Replacements in a minibinder against an actinomycete oxidoreductase

The target was an oxidoreductase from Actinomycetota, possibly one domain of a larger protein. Its site was built mostly from loops, including Leu80 to Ser87 and the stretch around Lys176, Phe192 and Tyr195, next to a helix bearing Met183. The binder was a helical protein of 64 residues. All structures and outcomes here were computed rather than measured, and real binding may differ.

Target sequence: MSRPVAIVLGAGMGGRAVARALGADHLVIVVDRRVDLAKAAADVVGGEAAMVDLLDIDDVMRFRDDVLARHGRIDAVVHLVGGWQGSKTVDVGALDAWDSIAPGVFVTVRTTTVAFRDALIASGGSYIMVSSTAAAKPTAGNVAYATAKAAAETWVGGLAHSFKDTSARAVVVAVKALVDADMRAAQPDQAFPGYTDTSDLAASIHGIVGGDTANGARRDLTEA

Starting binder: ELTDEQKELMEKLEKFIENIDDDEKMYDIATDLDLEESERLAESGTEQLKKYFYIYYNIMYFDE

The two are predicted to dock like this:
């Protein structure tokens, strides 16, 4: 039987942790425009790296087709692509912040949900978006970021609705922010309250991929 | 020894780390930090300044 295939979009600290966890029982393909980071994350688990313009639907569809041609299946897509820019308040700086971050935070969710939908239906697989608690609790300074995340979550909800009567799942996982062992060692007196350890994020996502979560669910990891 | 610019960055990053439990304060402080400038200043700074920048970067740009 062919090994299940997981696509990890983003090779930042969250993406690396997720790739490591999924690599135990999946062929992992790490996608990042910083190809050296994607390759480093993939090499840890004997996976593959790819550079894909996630803003370009045709490039994402070509990537999907290549994966299906070479591996015959796609069982999980984990979206860990984002960015951040703030503003002083709800002012023209917020308009600039939106223009800067909406491509990475929101458009990449649109293209990848569209491109991978049918492959995930075929496998009974999972689309997982990592979001922020800011989507539900905006501030004046993060309004562009919070709006982009909220828009992306709503789009994923549309994907979840399209999965009705299938075995596929679309799930939103929300964090305040991430922390790892190196950050804790660097600030041993800081409790990092409400923060999610990258190992806990990775374990939660591994469980979702394994089928422990209903289609359309939103898991807020700040709620114990 | 840190330059005046690096000392100013260190103070801002210290304030950021002290306020990571308060979303409004955290985001407000982060808006006053320019990522490229802060990275440049931290790279030529002390190990302590580099560690503070590392924490700030990973908190604000965890999905970069």
């Amino acid at each position: 039987m062919s090994r299940p295939v997981a696509i990890v979009l983003g090779a930042g600290m969250g993406g690396r942790a997720v790739a490591r966890a999924l690599g135990a029982d999946h062929l992992v393909i790490v996608v990042d425009r910083r190809v050296d980071l994607a390759k480093a994350a993939a090499d840890v688990v004997g996976g593959e790296a790819a550079m894909v313009d996630l803003l370009d639907i045709d490039d994402v569809m070509r990537f999907r087709d290549d994966v299906l041609a070479r591996h015959g299946r796609i069982d999980a897509v984990v979206h860990l692509v984002g960015g951040w820019q703030g503003s002083k308040t709800v002012d023209v700086g917020a308009l600039d912040a939106w223009d800067s971050i909406a491509p990475g935070v929101f458009v990449t969710v649109r293209t990848t949900t569209v491109a991978f939908r049918d492959a995930l239906i075929a496998s009974g697989g999972s689309y997982i978006m990592v979001s922020s608690t800011a989507a539900a609790k905006p501030t004046a300074g993060n309004v562009a970021y919070a709006t982009a995340k909220a828009a992306a979550e709503t789009w994923v909800g549309g994907l979840a609705h399209s999965f009705k009567d299938t075995s596929a799942r679309a799930v939103v996982v929300a964090v305040k922010a991430l922390v790892d062992a190196d950050m804790r060692a660097a600030q041993p007196d800081q409790a990092f309250p409400g923060y999610t350890d990258t190992s806990d994020l990775a374990a939660s996502i591994h469980g979702i991929v394994g089928g422990d979560t209903a289609n359309g669910a939103r898991r807020d990891l700040t709620e114990a | 020894e840190l330059t005046d610019e690096q000392k100013e960055l260190m103070e801002k990053l210290e304030k950021f780390i002290e306020n990571i439990d308060d979303d409004e304060k955290m985001y407000d402080i982060a808006t006053d930090l320019d990522l490229e400038e802060s990275e440049r200043l931290a790279e030529s700074g002390t190990e302590q300044l580099k560690k503070y920048f590392y924490i700030y970067y990973n908190i604000m740009y965890f999905d970069e």

Each variant was compared with the template, the best design up to that point.

Variant 1. Y52K left the predicted chance of binding about the same. Binder Tyr52, in helix 4, only grazed target Gln187, as did the lysine, suggesting that neither contributed much. The starting design remained the template.

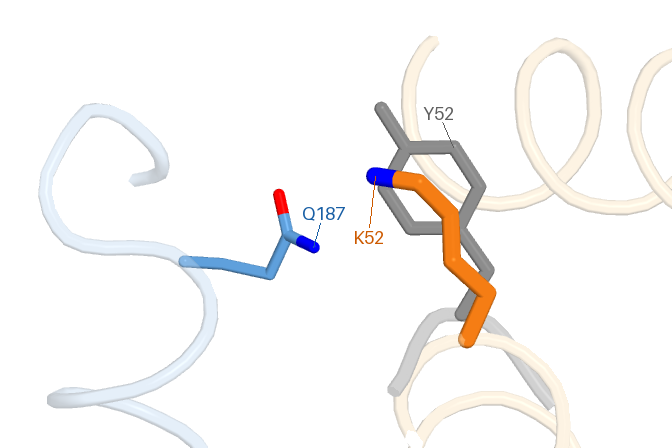
Y52K beside target Gln187, with the old side chain gray, the new one orange and target residues blue. In every panel, a dashed line is a polar contact in that particular model; the text goes by what most predictions agree on, which may be fewer bonds.

Variant 2. With K51R and E64K together, binding became less likely by the model. Binder Arg51, in helix 4, brushed target Asp182, where lysine had made no steady contact. The terminal residue 64 left target Arg34 and Gly83 for Trp84 and a backbone hydrogen bond with Leu178. The pose shifted, and binder Ile20 lost its contacts with target Lys176, Gln190 and Phe192. Neither replacement could be blamed individually, and neither was kept.

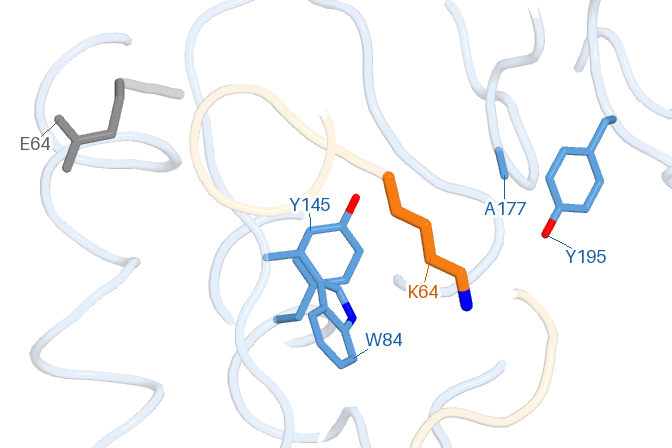
E64K with target Trp84, Tyr145, Ala177 and Tyr195, the old binder laid onto the new pose.

Variant 3. T31A with I55V made the design more likely to bind, by the model. In helix 2, binder Ala31 rested on target Gly86 and Ser87 as threonine had, and its lone methyl may have fitted more easily against that loop. In helix 4, binder Val55 kept target Gln187 and traded Met183 for Phe192, while Tyr52 of the binder settled onto that same glutamine. The credit could not be divided, and both replacements entered the template.

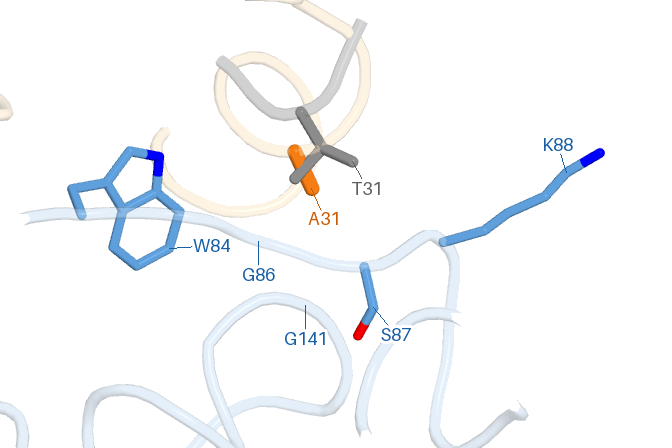
T31A with target Trp84, Gly86, Ser87, Lys88 and Gly141.

Variant 4. The model judged binding more likely after I59T. Binder Ile59, in helix 4, had simply leaned on target Tyr195. Threonine preserved that contact and added a hydrogen bond to the tyrosine, although the backbone of binder Ile20 lost its own bond to it. A small branched side chain offering both a methyl and a hydroxyl probably suited this partly polar neighbor. Thr59 was carried forward.

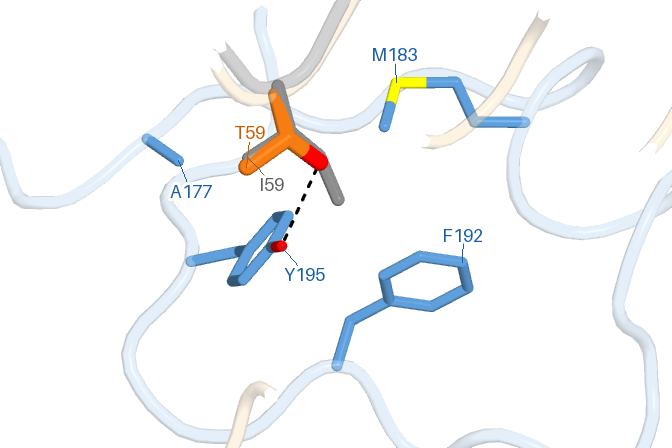
I59T with target Ala177, Met183, Phe192 and Tyr195.

Variant 5. Reversing an earlier replacement, V55I made no appreciable difference to the prediction. Binder Ile55 reached target Met183 as well as Gln187 and Phe192, with no evident benefit. That hinted that T31A had driven the gain in variant 3, though the template had since changed. Val55 stayed.

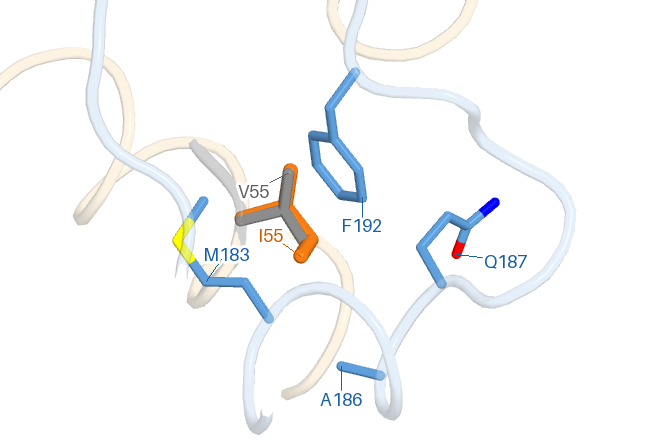
V55I with target Met183, Ala186, Gln187 and Phe192.

Variant 6. The pair I17N and D23W was far less likely to bind, by the model. In helix 1, binder Asn17 added a hydrogen bond to target Gln190 but gave up the isoleucine's packing on Gln187. In helix 2, binder Trp23 still touched target Lys176 but could not form the aspartate's salt bridge. Losing the nonpolar contact, the charge pair or both could have been responsible. The pair was dropped.

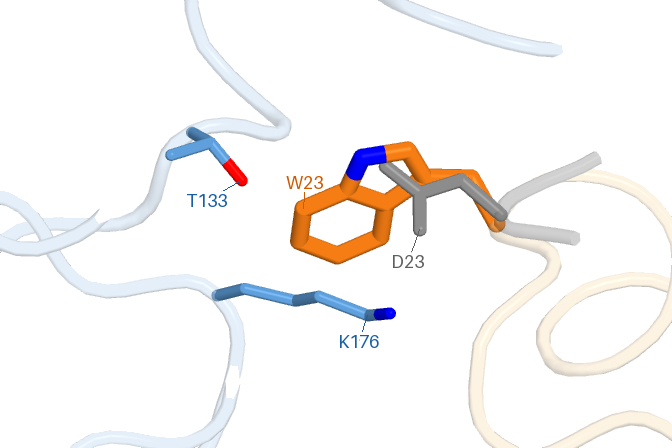
D23W with target Thr133 and Lys176.

Variant 7. Predicted binding held steady with E24S. Binder Glu24, in helix 2, had lain against target Thr139, which the shorter serine scarcely reached. That contact therefore seemed dispensable, and the template was unchanged.

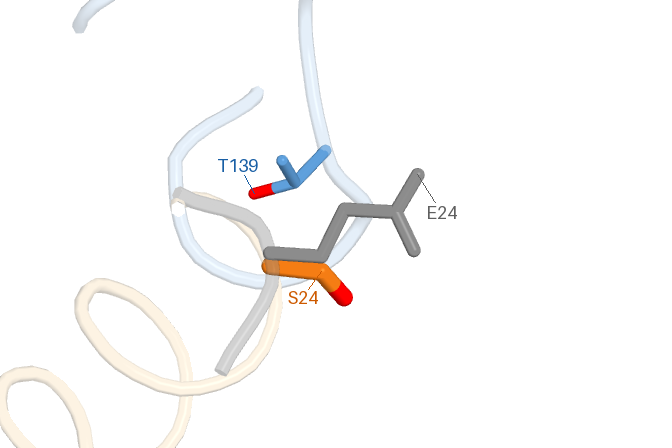
E24S beside target Thr139.

Variant 8. E64K, this time alone, was about as likely to bind as the template, by the model. Binder Glu64 had made backbone hydrogen bonds to target Gly12 and Arg34 and rested on Gly83, whereas lysine only skimmed Gly12. The last residue evidently carried little of the interface, even with its charge reversed. Lys64 was not adopted.

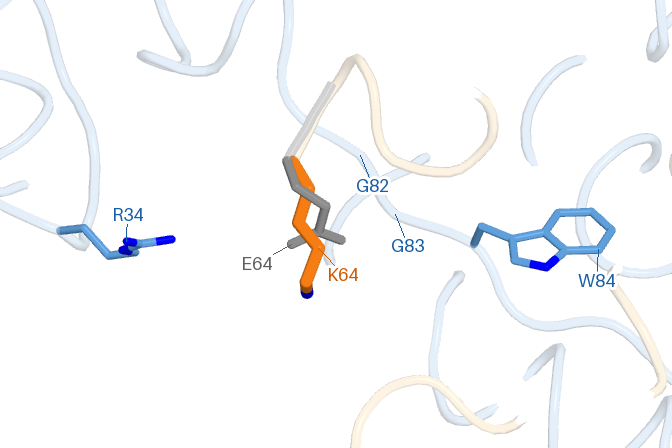
E64K with target Arg34, Gly82, Gly83 and Trp84.

Variant 9. E64D likewise left the model's assessment essentially unchanged. The binder's shorter acid retained the backbone hydrogen bond to target Arg34 but lost Gly12 and Gly83, again suggesting a tolerant terminus. Glu64 remained.

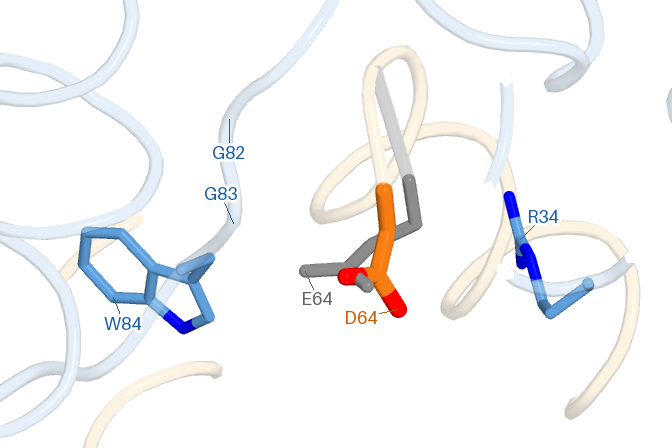
E64D with target Arg34, Gly82, Gly83 and Trp84.

Variant 10. After Y54I, binding was neither more nor less likely by the model. Binder Tyr54, in helix 4, had covered target Asp182 and Met183, while isoleucine made no lasting contact. The contacts did not explain why this loss cost nothing. The template kept its tyrosine.

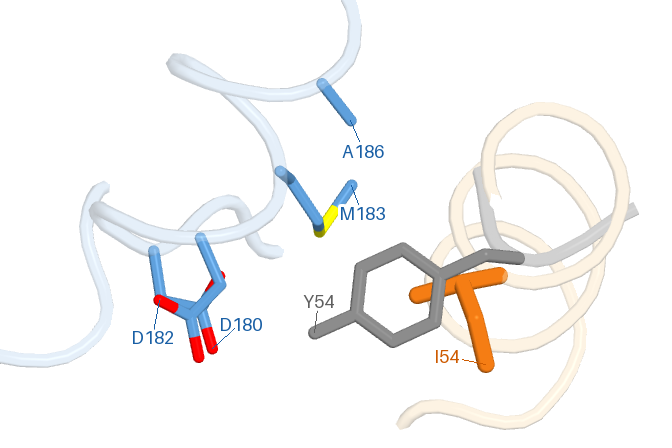
Y54I with target Asp180, Asp182, Met183 and Ala186.

Variant 11. A31I made binding far less likely, by the model. Binder Ala31 had nestled against target Gly86, Ser87 and Gly141, and isoleucine exchanged the last of these for Lys88. Binder Asp32 gained a salt bridge with that lysine, but Asp23 and Met26 of the binder lost their packing on target Lys176. Glycine-rich surfaces allow a close approach, so the extra bulk probably displaced helix 2. Ala31 was retained.

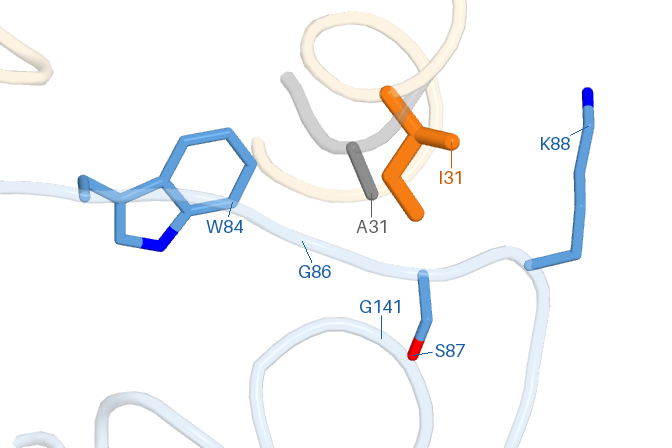
A31I with target Trp84, Gly86, Ser87, Lys88 and Gly141.

Variant 12. With Y54F, the design was more likely to bind, by the model. Binder Phe54 held on to target Asp182 and Met183 and also met Ala186. The tyrosine's hydrogen bond to target Asp180 was already absent from the template, so removing the hydroxyl presumably cost little. A nonpolar ring seemed to lie well along this helix, which isoleucine had not steadily reached. This variant became the template.

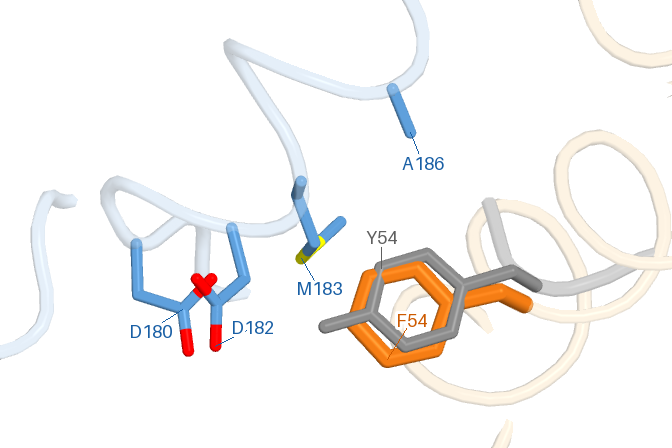
Y54F with target Asp180, Asp182, Met183 and Ala186.

Variant 13. D63E did not noticeably move the predicted chance of binding. In the binder's tail, Asp63 had hydrogen bonded to the backbone of target Gly82 and Gly83 and formed a salt bridge with Lys149. Glutamate lost those hydrogen bonds but kept the bridge and reached target Leu80, so charge may have mattered more than length. Asp63 stayed.

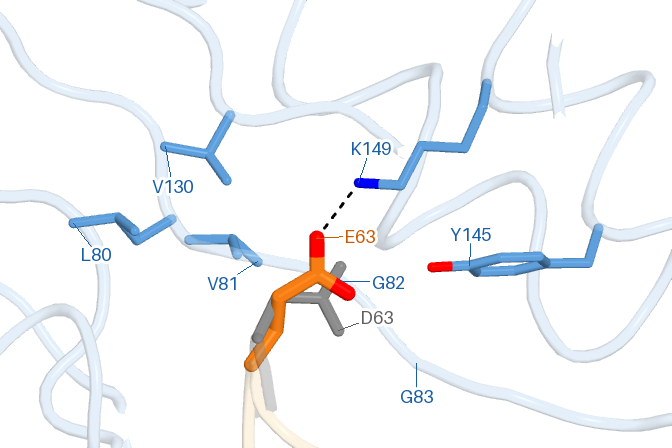
D63E with target Leu80, Val81, Gly82, Gly83 and Lys149.

Variant 14. Combining A30E and E64K left the design much less likely to bind, by the model. Binder Ala30, in helix 2, had sat on target Trp84. Glutamate met target Lys88 instead, and binder Ala31 lost target Gly86. Binder Lys64 again made only glancing contact with target Gly12. Since E64K alone had been neutral on an earlier template, the likelier cause was a long, charged side chain displacing a methyl from the tryptophan ring. Both were discarded.

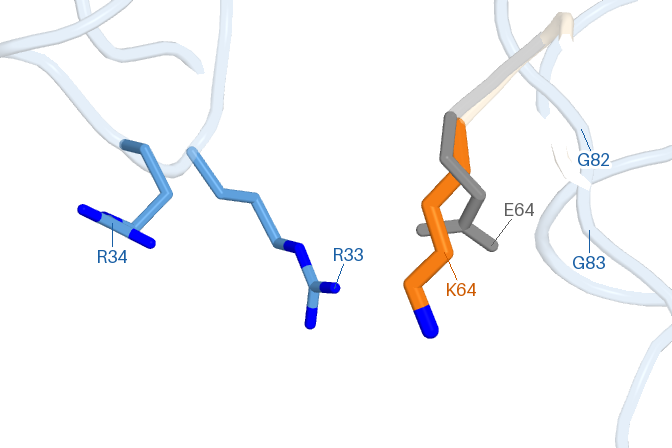
E64K with target Arg33, Arg34, Gly82 and Gly83.

Variant 15. By the model, Y27M sharply lowered the likelihood of binding. Binder Tyr27, in helix 2, had spanned target Trp84, Ala134 and Asn142. Methionine no longer reached Ala134, and binder Ala31 came away from target Ser87. A flexible chain apparently could not fill the space as the broad, rigid ring had. The template stood.

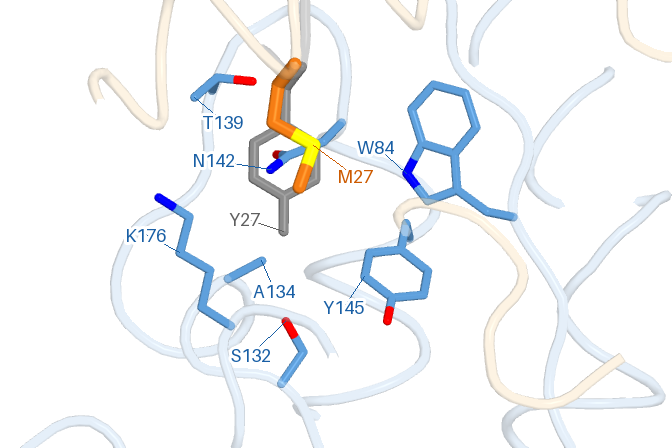
Y27M with target Trp84, Ala134, Asn142 and Tyr145.

Variant 16. Y52K together with M60T was less likely to bind, by the model. Binder Lys52 only brushed target Gln187, on which the tyrosine had packed. At the end of helix 4, binder Thr60 still touched target Trp84 but offered less nonpolar surface than methionine. The neutral result of variant 1 cast suspicion on M60T, although Tyr52 had been less engaged then. Neither was kept.

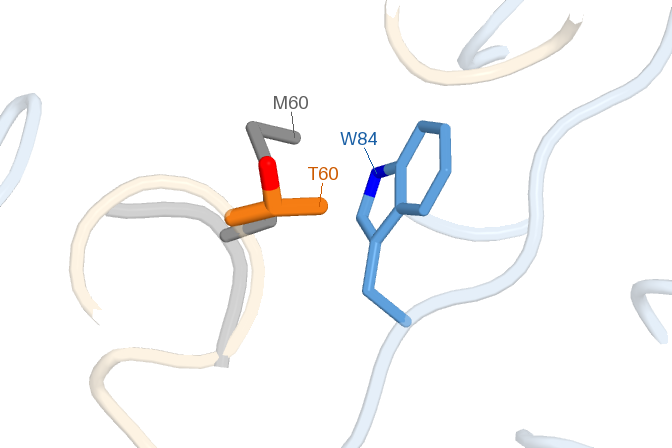
M60T beside target Trp84.

Variant 17. Binding became far less likely with Y27L, according to the model. Like methionine, binder Leu27 touched target Trp84 and Asn142 but missed Ala134. Binder Ile20 and Met26 also lost contact with target Lys176. Hydrophobicity alone thus seemed insufficient, although the roles of the ring and its hydroxyl were not separated. Tyr27 was retained.

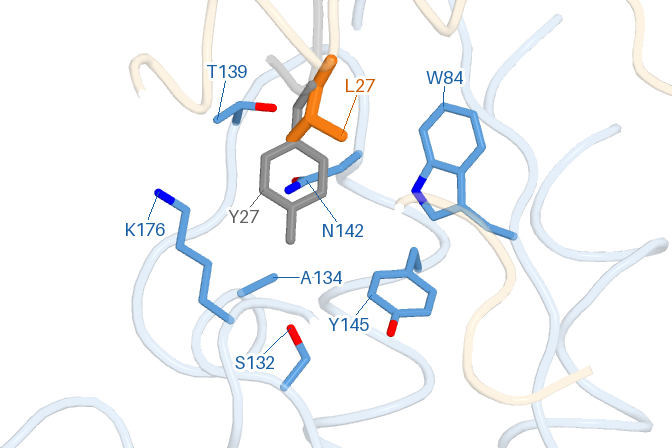
Y27L with target Trp84, Ala134, Asn142 and Tyr145.

The best design was variant 12, carrying T31A, Y54F, I55V and I59T. By the model, it was far more likely to bind than the starting design, and its interface was predicted with confidence.

Final binder: ELTDEQKELMEKLEKFIENIDDDEKMYDIAADLDLEESERLAESGTEQLKKYFFVYYNTMYFDE

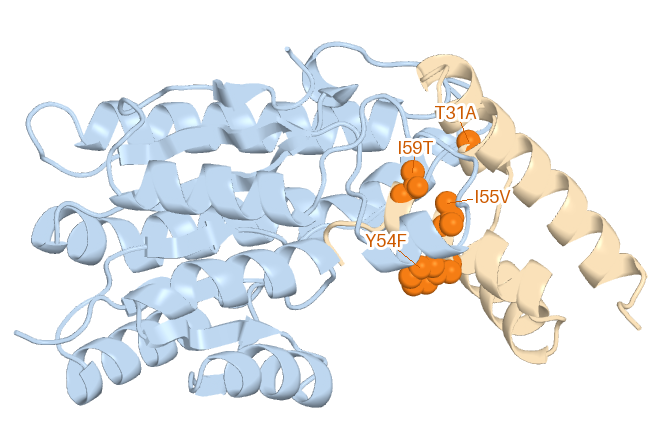
The final complex, with the target pale blue, the binder pale orange and side chains that differ from the start as orange spheres.

The predictions favored close packing around target Trp84 and its loop, with tyrosine at binder position 27, alanine at 31, probably alanine at 30 and perhaps methionine at 60. On helix 4, they favored phenylalanine at 54 against target Met183 and Ala186, either valine or isoleucine at 55, and threonine at 59 to hydrogen bond with target Tyr195.

With less direct support, they favored keeping binder Ile17 on target Gln187, and acids at binder positions 23 and 63 opposite target Lys176 and Lys149. Binder Ile20 and Phe62 also packed extensively but were never varied, while positions 24 and 64 tolerated single replacements. The clearest things to avoid, by the model, were an aliphatic side chain at 27, bulk at 31 and, probably, a long charged residue at 30.